# Side-chain swaps in a minibinder against adenosylcobinamide kinase

The target was adenosylcobinamide kinase from Bacillota, possibly a single domain of it.

Target sequence: MVLIIGGAYQGKTEAALEIAGKEPDRVMNRVHEWIRGRMEAGADQDEIRDELFAIAEHRKDMIFVADEIGCGIVPVDAFERKYRETAGRILCDLAKQADEVYRVVAGIPGKIKG

Starting binder: SGYMDYFKKEIKKAKNKEELMKVLLAVEDFFAQKTKEGEELMKKEGKSEKDIEEFKKILFEQEKELAKLIFGKMEQ

Co-folded model of the target and the binder:
Amino acid sequence: MVLIIGGAYQGKTEAALEIAGKEPDRVMNRVHEWIRGRMEAGADQDEIRDELFAIAEHRKDMIFVADEIGCGIVPVDAFERKYRETAGRILCDLAKQADEVYRVVAGIPGKIKG
Amino acid sequence: SGYMDYFKKEIKKAKNKEELMKVLLAVEDFFAQKTKEGEELMKKEGKSEKDIEEFKKILFEQEKELAKLIFGKMEQ
Repeated sequence: MVLIIGGAYQGKTEAALEIAGKEPDRVMNRVHEWIRGRMEAGADQDEIRDELFAIAEHRKDMIFVADEIGCGIVPVDAFERKYRETAGRILCDLAKQADEVYRVVAGIPGKIKG
Repeated sequence: SGYMDYFKKEIKKAKNKEELMKVLLAVEDFFAQKTKEGEELMKKEGKSEKDIEEFKKILFEQEKELAKLIFGKMEQ
């Protein structure tokens, strides 16, 4: 599978759709928001990781798109700190499994793994 | 500008992908901060939304130029 990361509004979704071509359902957009939603529903890090990897196993040509989490000032709110840590760990694991990883900067995709 | 010359020199000095990635992250941090500080200052000075957007566009194109150089060198 492919992982596409970068800051918000860097053109990641456009890069993903270009790779997907005529198969836009390969794209799982906003994975970082999906992780937040699972945490809000009470899932722990291992459950969320296992769910995400099951998606990747079921469909091996998936393209995951996520904002990079953990830049800037550490949040005061306890949930936001846990989210930052949980999302960071899961996306790191996803990057380790990915065949290719792209970082998108100012609309420019660069392959950083594969 | 001085920071563009600085970053271009850092890209030239980088010897491998790991060093290029460090430069890329520094570029991203710099432009995010410069955009934020510049926008805040322009709003405080009463600059128009059009002027602020033009400022952001200039920074975006500068970051894009550096990203092209970094990713291009990673492909070598």

Every structure and effect described here was computed, and none has been confirmed by experiment.

## L25Q and F71V

In the L25Q/F71V variant, predicted recognition of the target was far poorer than for the starting design, the first baseline. Binder L25 had only grazed target R103, whereas F71, on helix 3, had covered target V105, I108, P109 and G110. The variant had no reliable placement on the target. Valine may have been too small to span that largely nonpolar strand surface, though L25Q could have contributed.

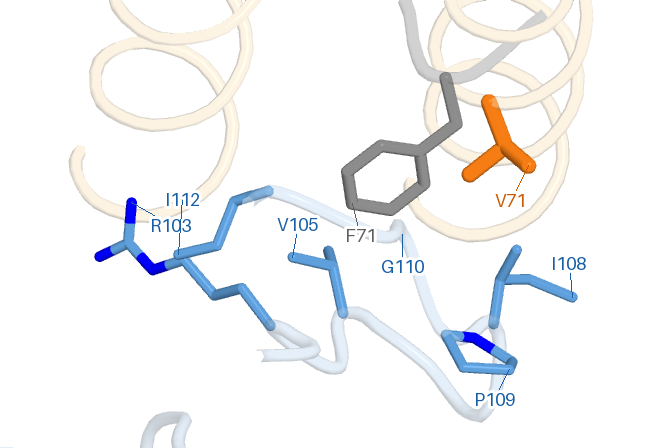
F71V beside target R103, V105, I108, P109 and G110, with the old side chain gray, the new one orange and target residues blue. Dashes in these pictures mark polar contacts in a single prediction; the text follows the consensus of the predictions, so the two can differ.

## M21F, F60I, E63K and K68E

According to the structural model, M21F, F60I, E63K and K68E together sharply decreased binding. In the baseline, binder M21 had rested on target R103, F60 on A106, E63 on V105 and A106, and K68 on I108. Two charge reversals accompanied two changes of shape, and with no trustworthy complex to inspect, their effects could not be separated.

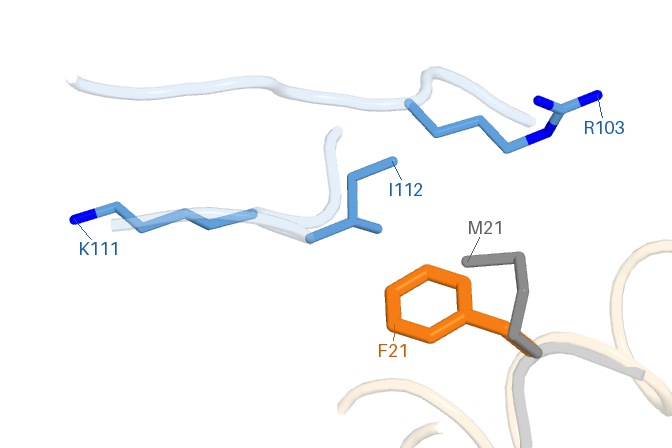
M21F overlaid on the baseline pose, near target R103, K111 and I112.

## K36Q and F60W

With K36Q and F60W in place, the binder was predicted to bind more readily. Binder position 36 made no lasting contact either way. On helix 3, F60 had met only target A106, while W60 also reached Q10 and G107. The broader indole ring plausibly suited these loops, where alanine and glycine leave the backbone accessible, although it was not tested alone. Both swaps entered the baseline.

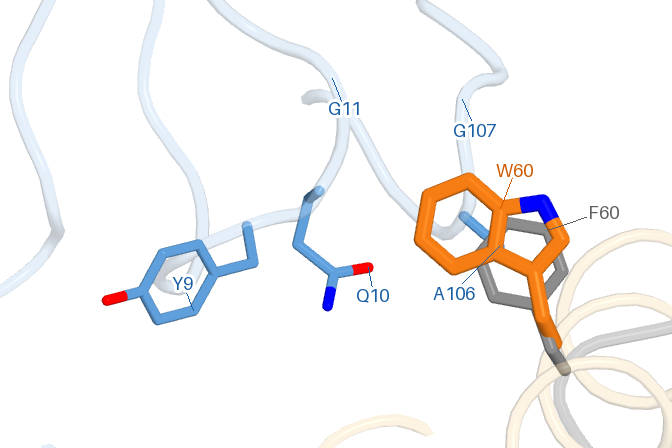
F60W among target Y9, Q10, G11, A106 and G107.

## L24F and L25V

In the L24F/L25V variant, modelled recognition was much poorer, and the binding geometry was uncertain. On binder helix 2, L24 had lain against target V105, with L25 at the fringe of R103. Both replacements were nonpolar, so shape was the likelier problem: phenylalanine may have crowded the site, or the beta-branched valine may have unsettled the helix.

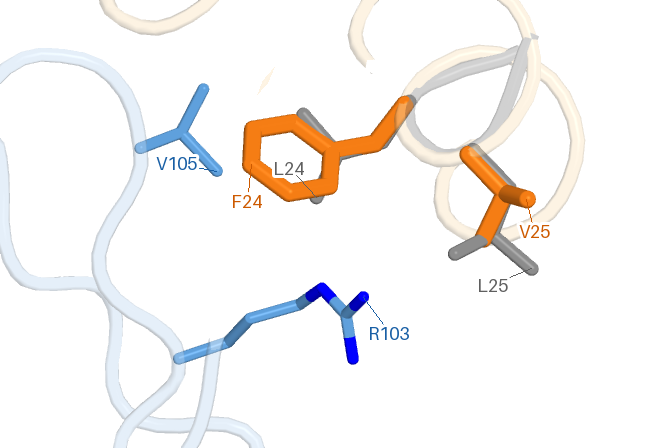
L24F and L25V superimposed on the baseline pose, beside target R103 and V105.

## W60Y, E63K, A67L and F71L

The model indicated that W60Y, E63K, A67L and F71L greatly decreased binding, leaving no dependable complex. All four sat on binder helix 3, along the target stretch from V105 to G110. Both aromatic contacts shrank, while leucine added bulk where A67 had fitted against target V105 and I108. The helix may no longer have lain flush.

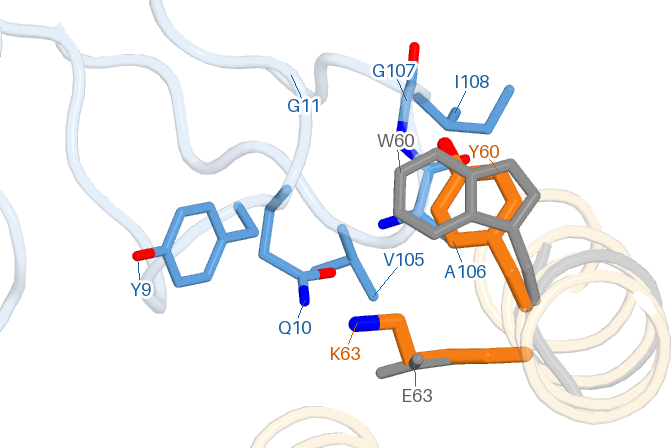
W60Y and E63K overlaid on the baseline pose, near target Q10 and V105 through I108.

## L24F, L25M, E28D and K64L

Carrying L24F, L25M, E28D and K64L, the binder was expected to bind far less readily. Binder E28 had formed a salt bridge with target R103 and touched V105, and K64 had leaned on I108. Aspartate kept the charge but shortened the reach, possibly too much. No credible pose emerged to check this, and L24F was again a suspect.

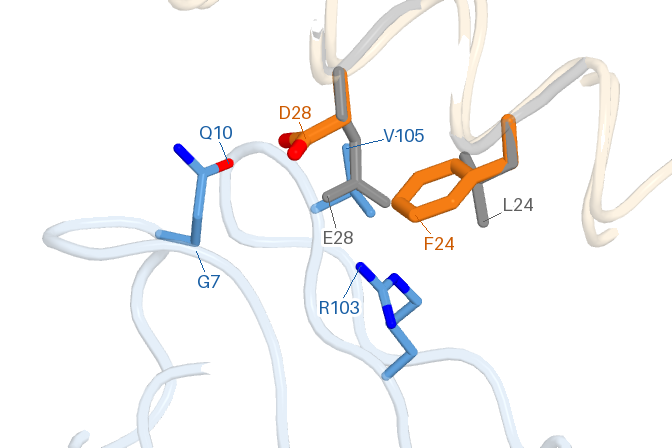
E28D and L24F laid onto the baseline pose, with target G7, Q10, R103 and V105.

## M21I, W60R, E63F and K64A

In the variant with M21I, W60R, E63F and K64A, predicted recognition was far poorer. Arginine replaced the binder's broad ring at target Q10, A106 and G107, and phenylalanine put a rigid group where E63 had met V105 and A106. Either might have spoiled the fit, but the model could not settle on a complex, so the roles of all four swaps remained open.

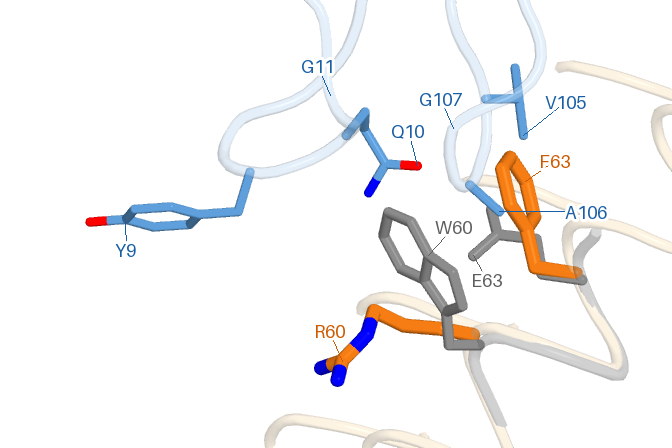
W60R and E63F superimposed on the baseline pose, near target Q10, V105, A106 and G107.

## L25F, K34R, Q36K and E75A

According to the model, L25F, K34R, Q36K and E75A left binding essentially unaffected. Binder F25 packed against target R103, which leucine had only brushed, while the other three positions stayed out of steady contact. An aromatic ring can sit well against arginine, but here it brought no net gain. Since K36 was restored, the result also hinted that W60 had driven the earlier improvement. The baseline was kept.

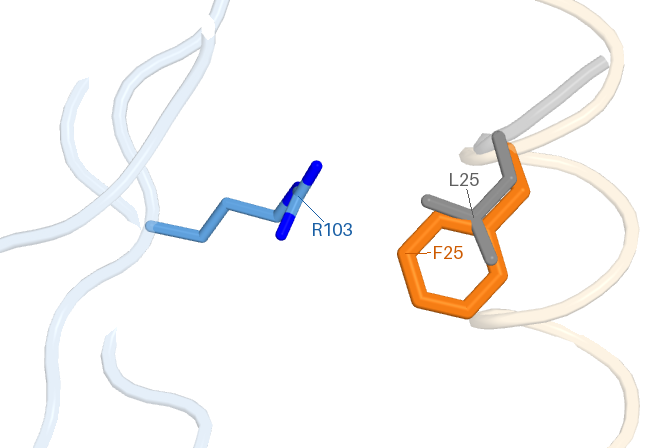
L25F next to target R103.

## E28F, W60Y, E63H and K64R

Given E28F, W60Y, E63H and K64R, the binder was predicted to bind much less readily and had no well-defined pose. Phenylalanine at binder position 28 could not form the salt bridge to target R103, and tyrosine offered the target loops a smaller ring than W60. Those losses seemed more serious than the conservative K64R beside target I108, though none was isolated.

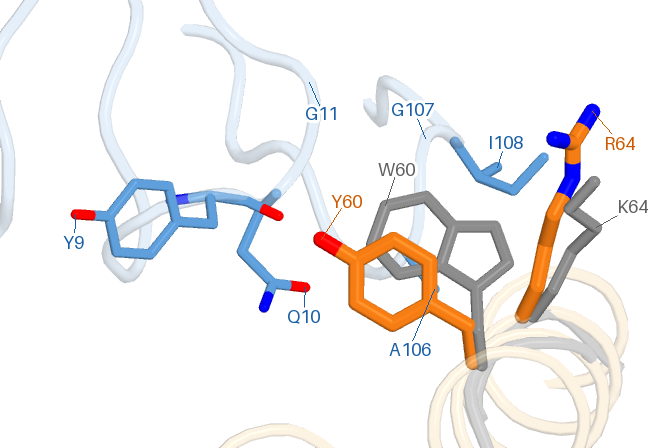
W60Y and K64R overlaid on the baseline pose, near target Q10, A106, G107 and I108.

## M21L, L25Y, D29E and K68L

In the M21L/L25Y/D29E/K68L variant, computed recognition was far poorer, although a complex was still modelled. Binder L21 gave up methionine's contact with target R103 and only skimmed I112, which binder K17 now touched. Y25 packed against target R103, L68 kept the contact with I108, and position 29 stayed clear. Losing the long, flexible methionine may have mattered, but these modest shifts did not explain so large a drop.

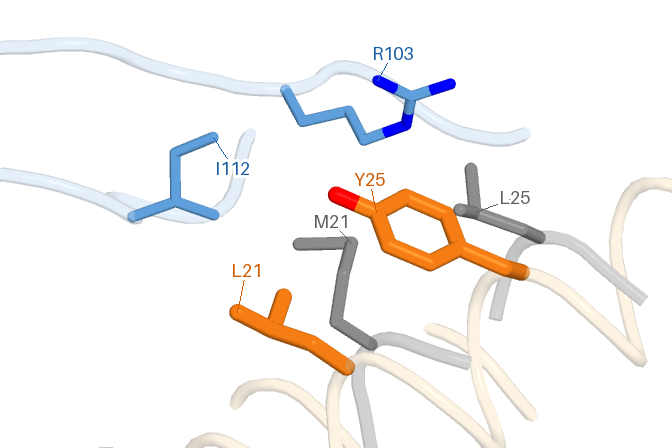
M21L and L25Y beside target R103 and I112.

## L24I, L25I, E63P and A67S

The structural model had L24I, L25I, E63P and A67S decreasing binding. The two isoleucines kept the leucines' contacts. Binder S67 hydrogen-bonded to the backbone of target V105 and still met I108, while P63 retained A106 but lost V105.

Elsewhere, binder W60 left target G107, K64 moved from I108 to A106, and F71 gained R103. Proline lacks the backbone NH that a helix uses, so it may have distorted helix 3. The new hydrogen bond did not make up the difference.

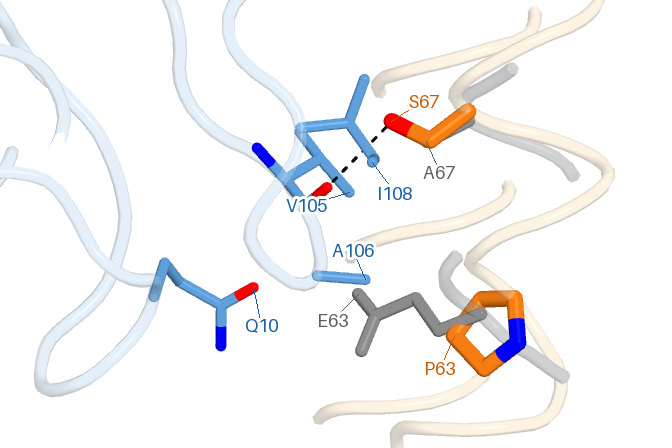
A67S and E63P with target Q10, V105, A106 and I108.

## L24T, L25I, E63I and A67S

With L24T, L25I, E63I and A67S, the binder was expected to bind far less readily, and its placement became unreliable. The preceding variant had held a pose with L25I and A67S, which directed suspicion to binder positions 24 and 63. Threonine offered target V105 less nonpolar surface than leucine, and isoleucine may have fitted poorly against V105 and A106.

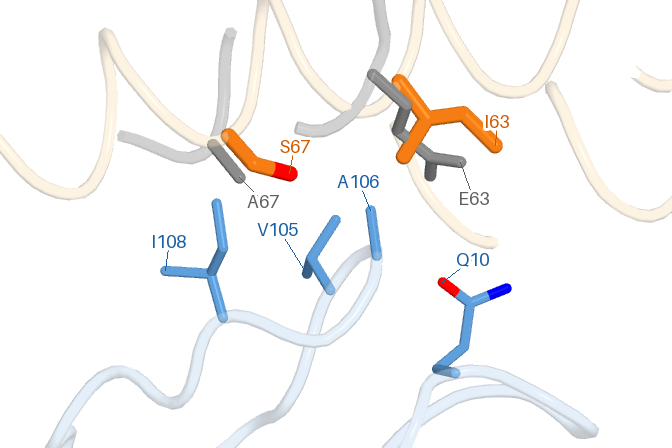
E63I and A67S near target Q10, V105, A106 and I108.

## M21D, L24E, W60T and A67Y

In the variant combining M21D, L24E, W60T and A67Y, predicted recognition was much poorer, with no convincing complex. Acids replaced the binder's nonpolar contacts with target R103 and V105, and burying a charge against valine is generally costly. Threonine also removed most of the bulk at position 60, while tyrosine probably overfilled the space between position 67 and target V105 and I108.

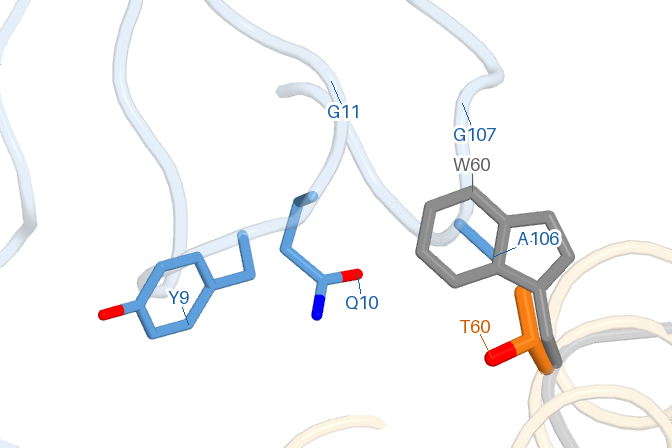
W60T laid onto the baseline pose, among target Y9, Q10, G11, A106 and G107.

## D5N, D51A, E61D and K64A

According to the model, D5N, D51A, E61D and K64A increased binding. Only binder position 64 had a steady target contact, and alanine still met I108 there. Binder F71 exchanged target V105 for R103. In this complex, M21 also reached target I112, and W60 hydrogen-bonded to the A106 backbone while packing on Q10 and A106.

A small, helix-favoring alanine may have let helix 3 settle against the target. However, K64A had earlier appeared in a much poorer combination, and the other three swaps could have acted through the binder's fold or charge. All four joined the baseline.

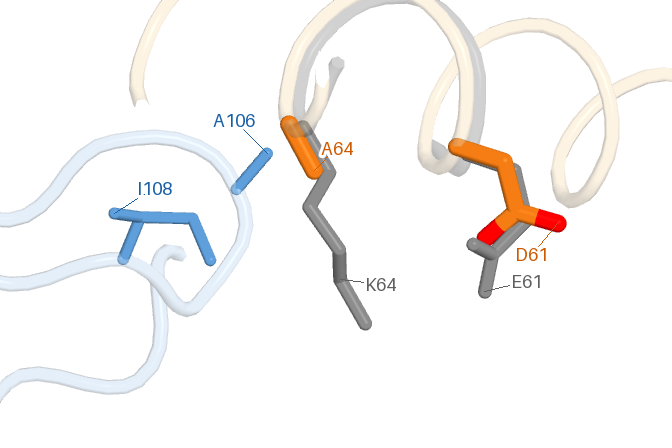
K64A and E61D with target A106 and I108.

## M21D, E28Y, W60T and E63M

Bearing M21D, E28Y, W60T and E63M, the binder was predicted to bind far less readily than the new baseline. Binder E28's salt bridge to target R103 and W60's ring against the loops were both removed. Aspartate at position 21 might in principle have paired with target R103, but no reliable pose suggested such a rescue.

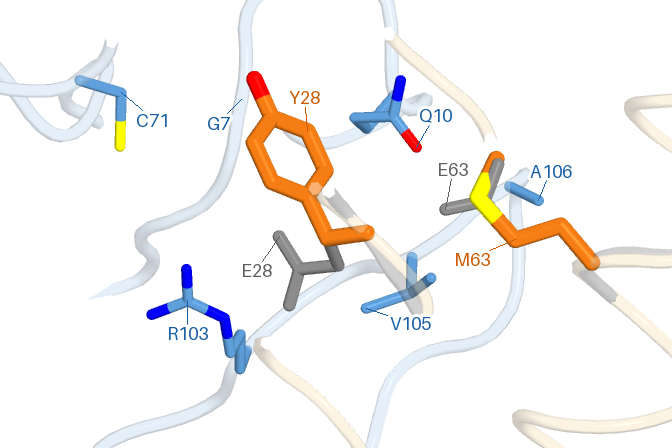
E28Y and E63M overlaid on the baseline pose, near target Q10, R103, V105 and A106.

## L25R, E28V, K68I and F71L

In the L25R/E28V/K68I/F71L variant, modelled recognition was far poorer and the complex was unresolved. The binder lost its acidic partner for target R103 and gained an arginine nearby, which could have caused repulsion. Leucine also had less surface than F71 to lay across target R103, I108, P109 and G110, and isoleucine changed the shape facing I108 at position 68.

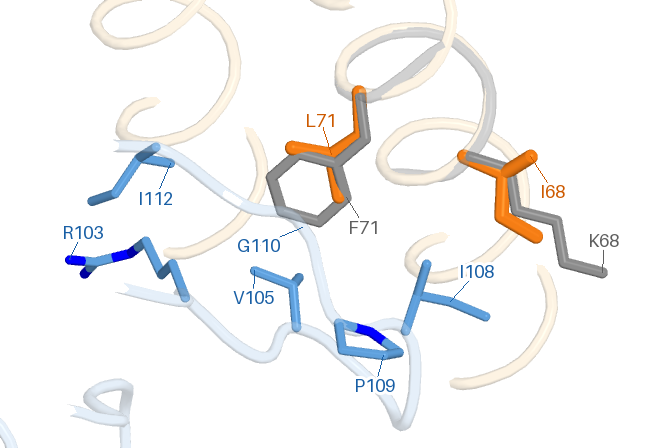
F71L and K68I superimposed on the baseline pose, beside target R103, I108, P109 and G110.

## E28K, W60H, A64M and M74F

The model predicted that E28K, W60H, A64M and M74F strongly decreased binding, with no secure placement. Binder K28 would have faced target R103 with a like charge, and histidine would have covered less of the loops than W60. Methionine restored bulk beside target I108, while M74 had only skimmed I112. The charge reversal was a plausible cause, though not a proven one.

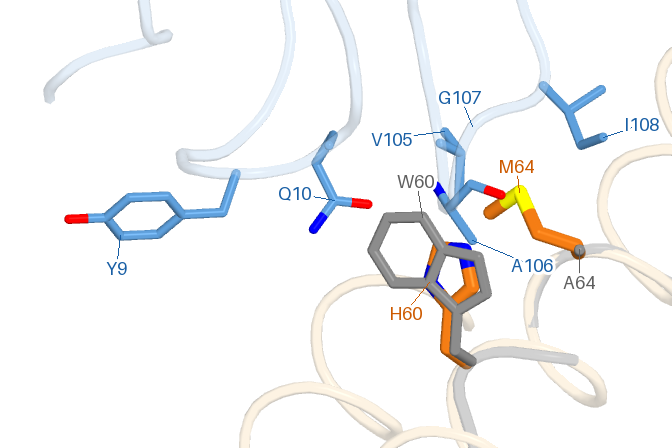
W60H and A64M overlaid on the baseline pose, near target Q10, A106, G107 and I108.

## What the predictions favored

The best design carried D5N, K36Q, D51A, F60W, E61D and K64A. Its predicted binding was far better than that of the start, and its interface was modelled with confidence.

Final binder: SGYMNYFKKEIKKAKNKEELMKVLLAVEDFFAQKTQEGEELMKKEGKSEKAIEEFKKILWDQEAELAKLIFGKMEQ

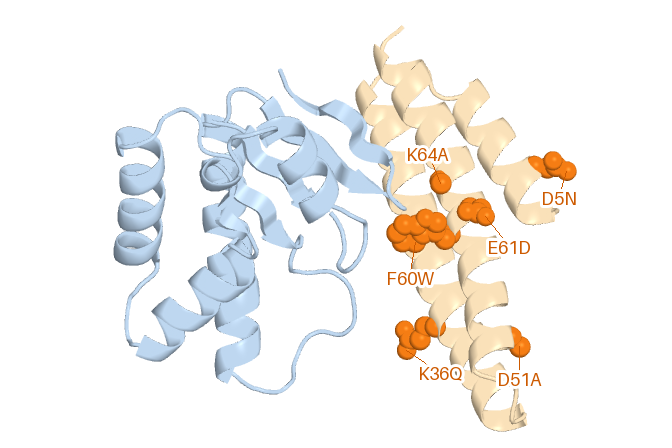
The whole final complex, with the target pale blue, the binder pale orange and side chains that differ from the start shown as orange spheres.

The predictions favored two binder helices lying against the target's R103 to I112 stretch and the neighboring Q10. On helix 2, that meant a flexible nonpolar M21 against target R103 and I112, a leucine at 24 against V105, and a glutamate at 28 to pair with R103.

On helix 3, they favored large aromatics at either end of the contact: W60 on target Q10 and A106, with a backbone hydrogen bond, and F71 across R103, I108, P109 and G110. Between them, small A64 and A67 sat close to target I108, while the long side chains of E63 and K68 met V105/A106 and I108, respectively.

Disfavored combinations removed the acid at binder position 28, shrank either aromatic, enlarged position 67, put polar groups at 24, or replaced E63, including with proline. Extra packing from position 25 brought no evident benefit. Because every variant combined several swaps, these preferences remained inferences about the individual positions.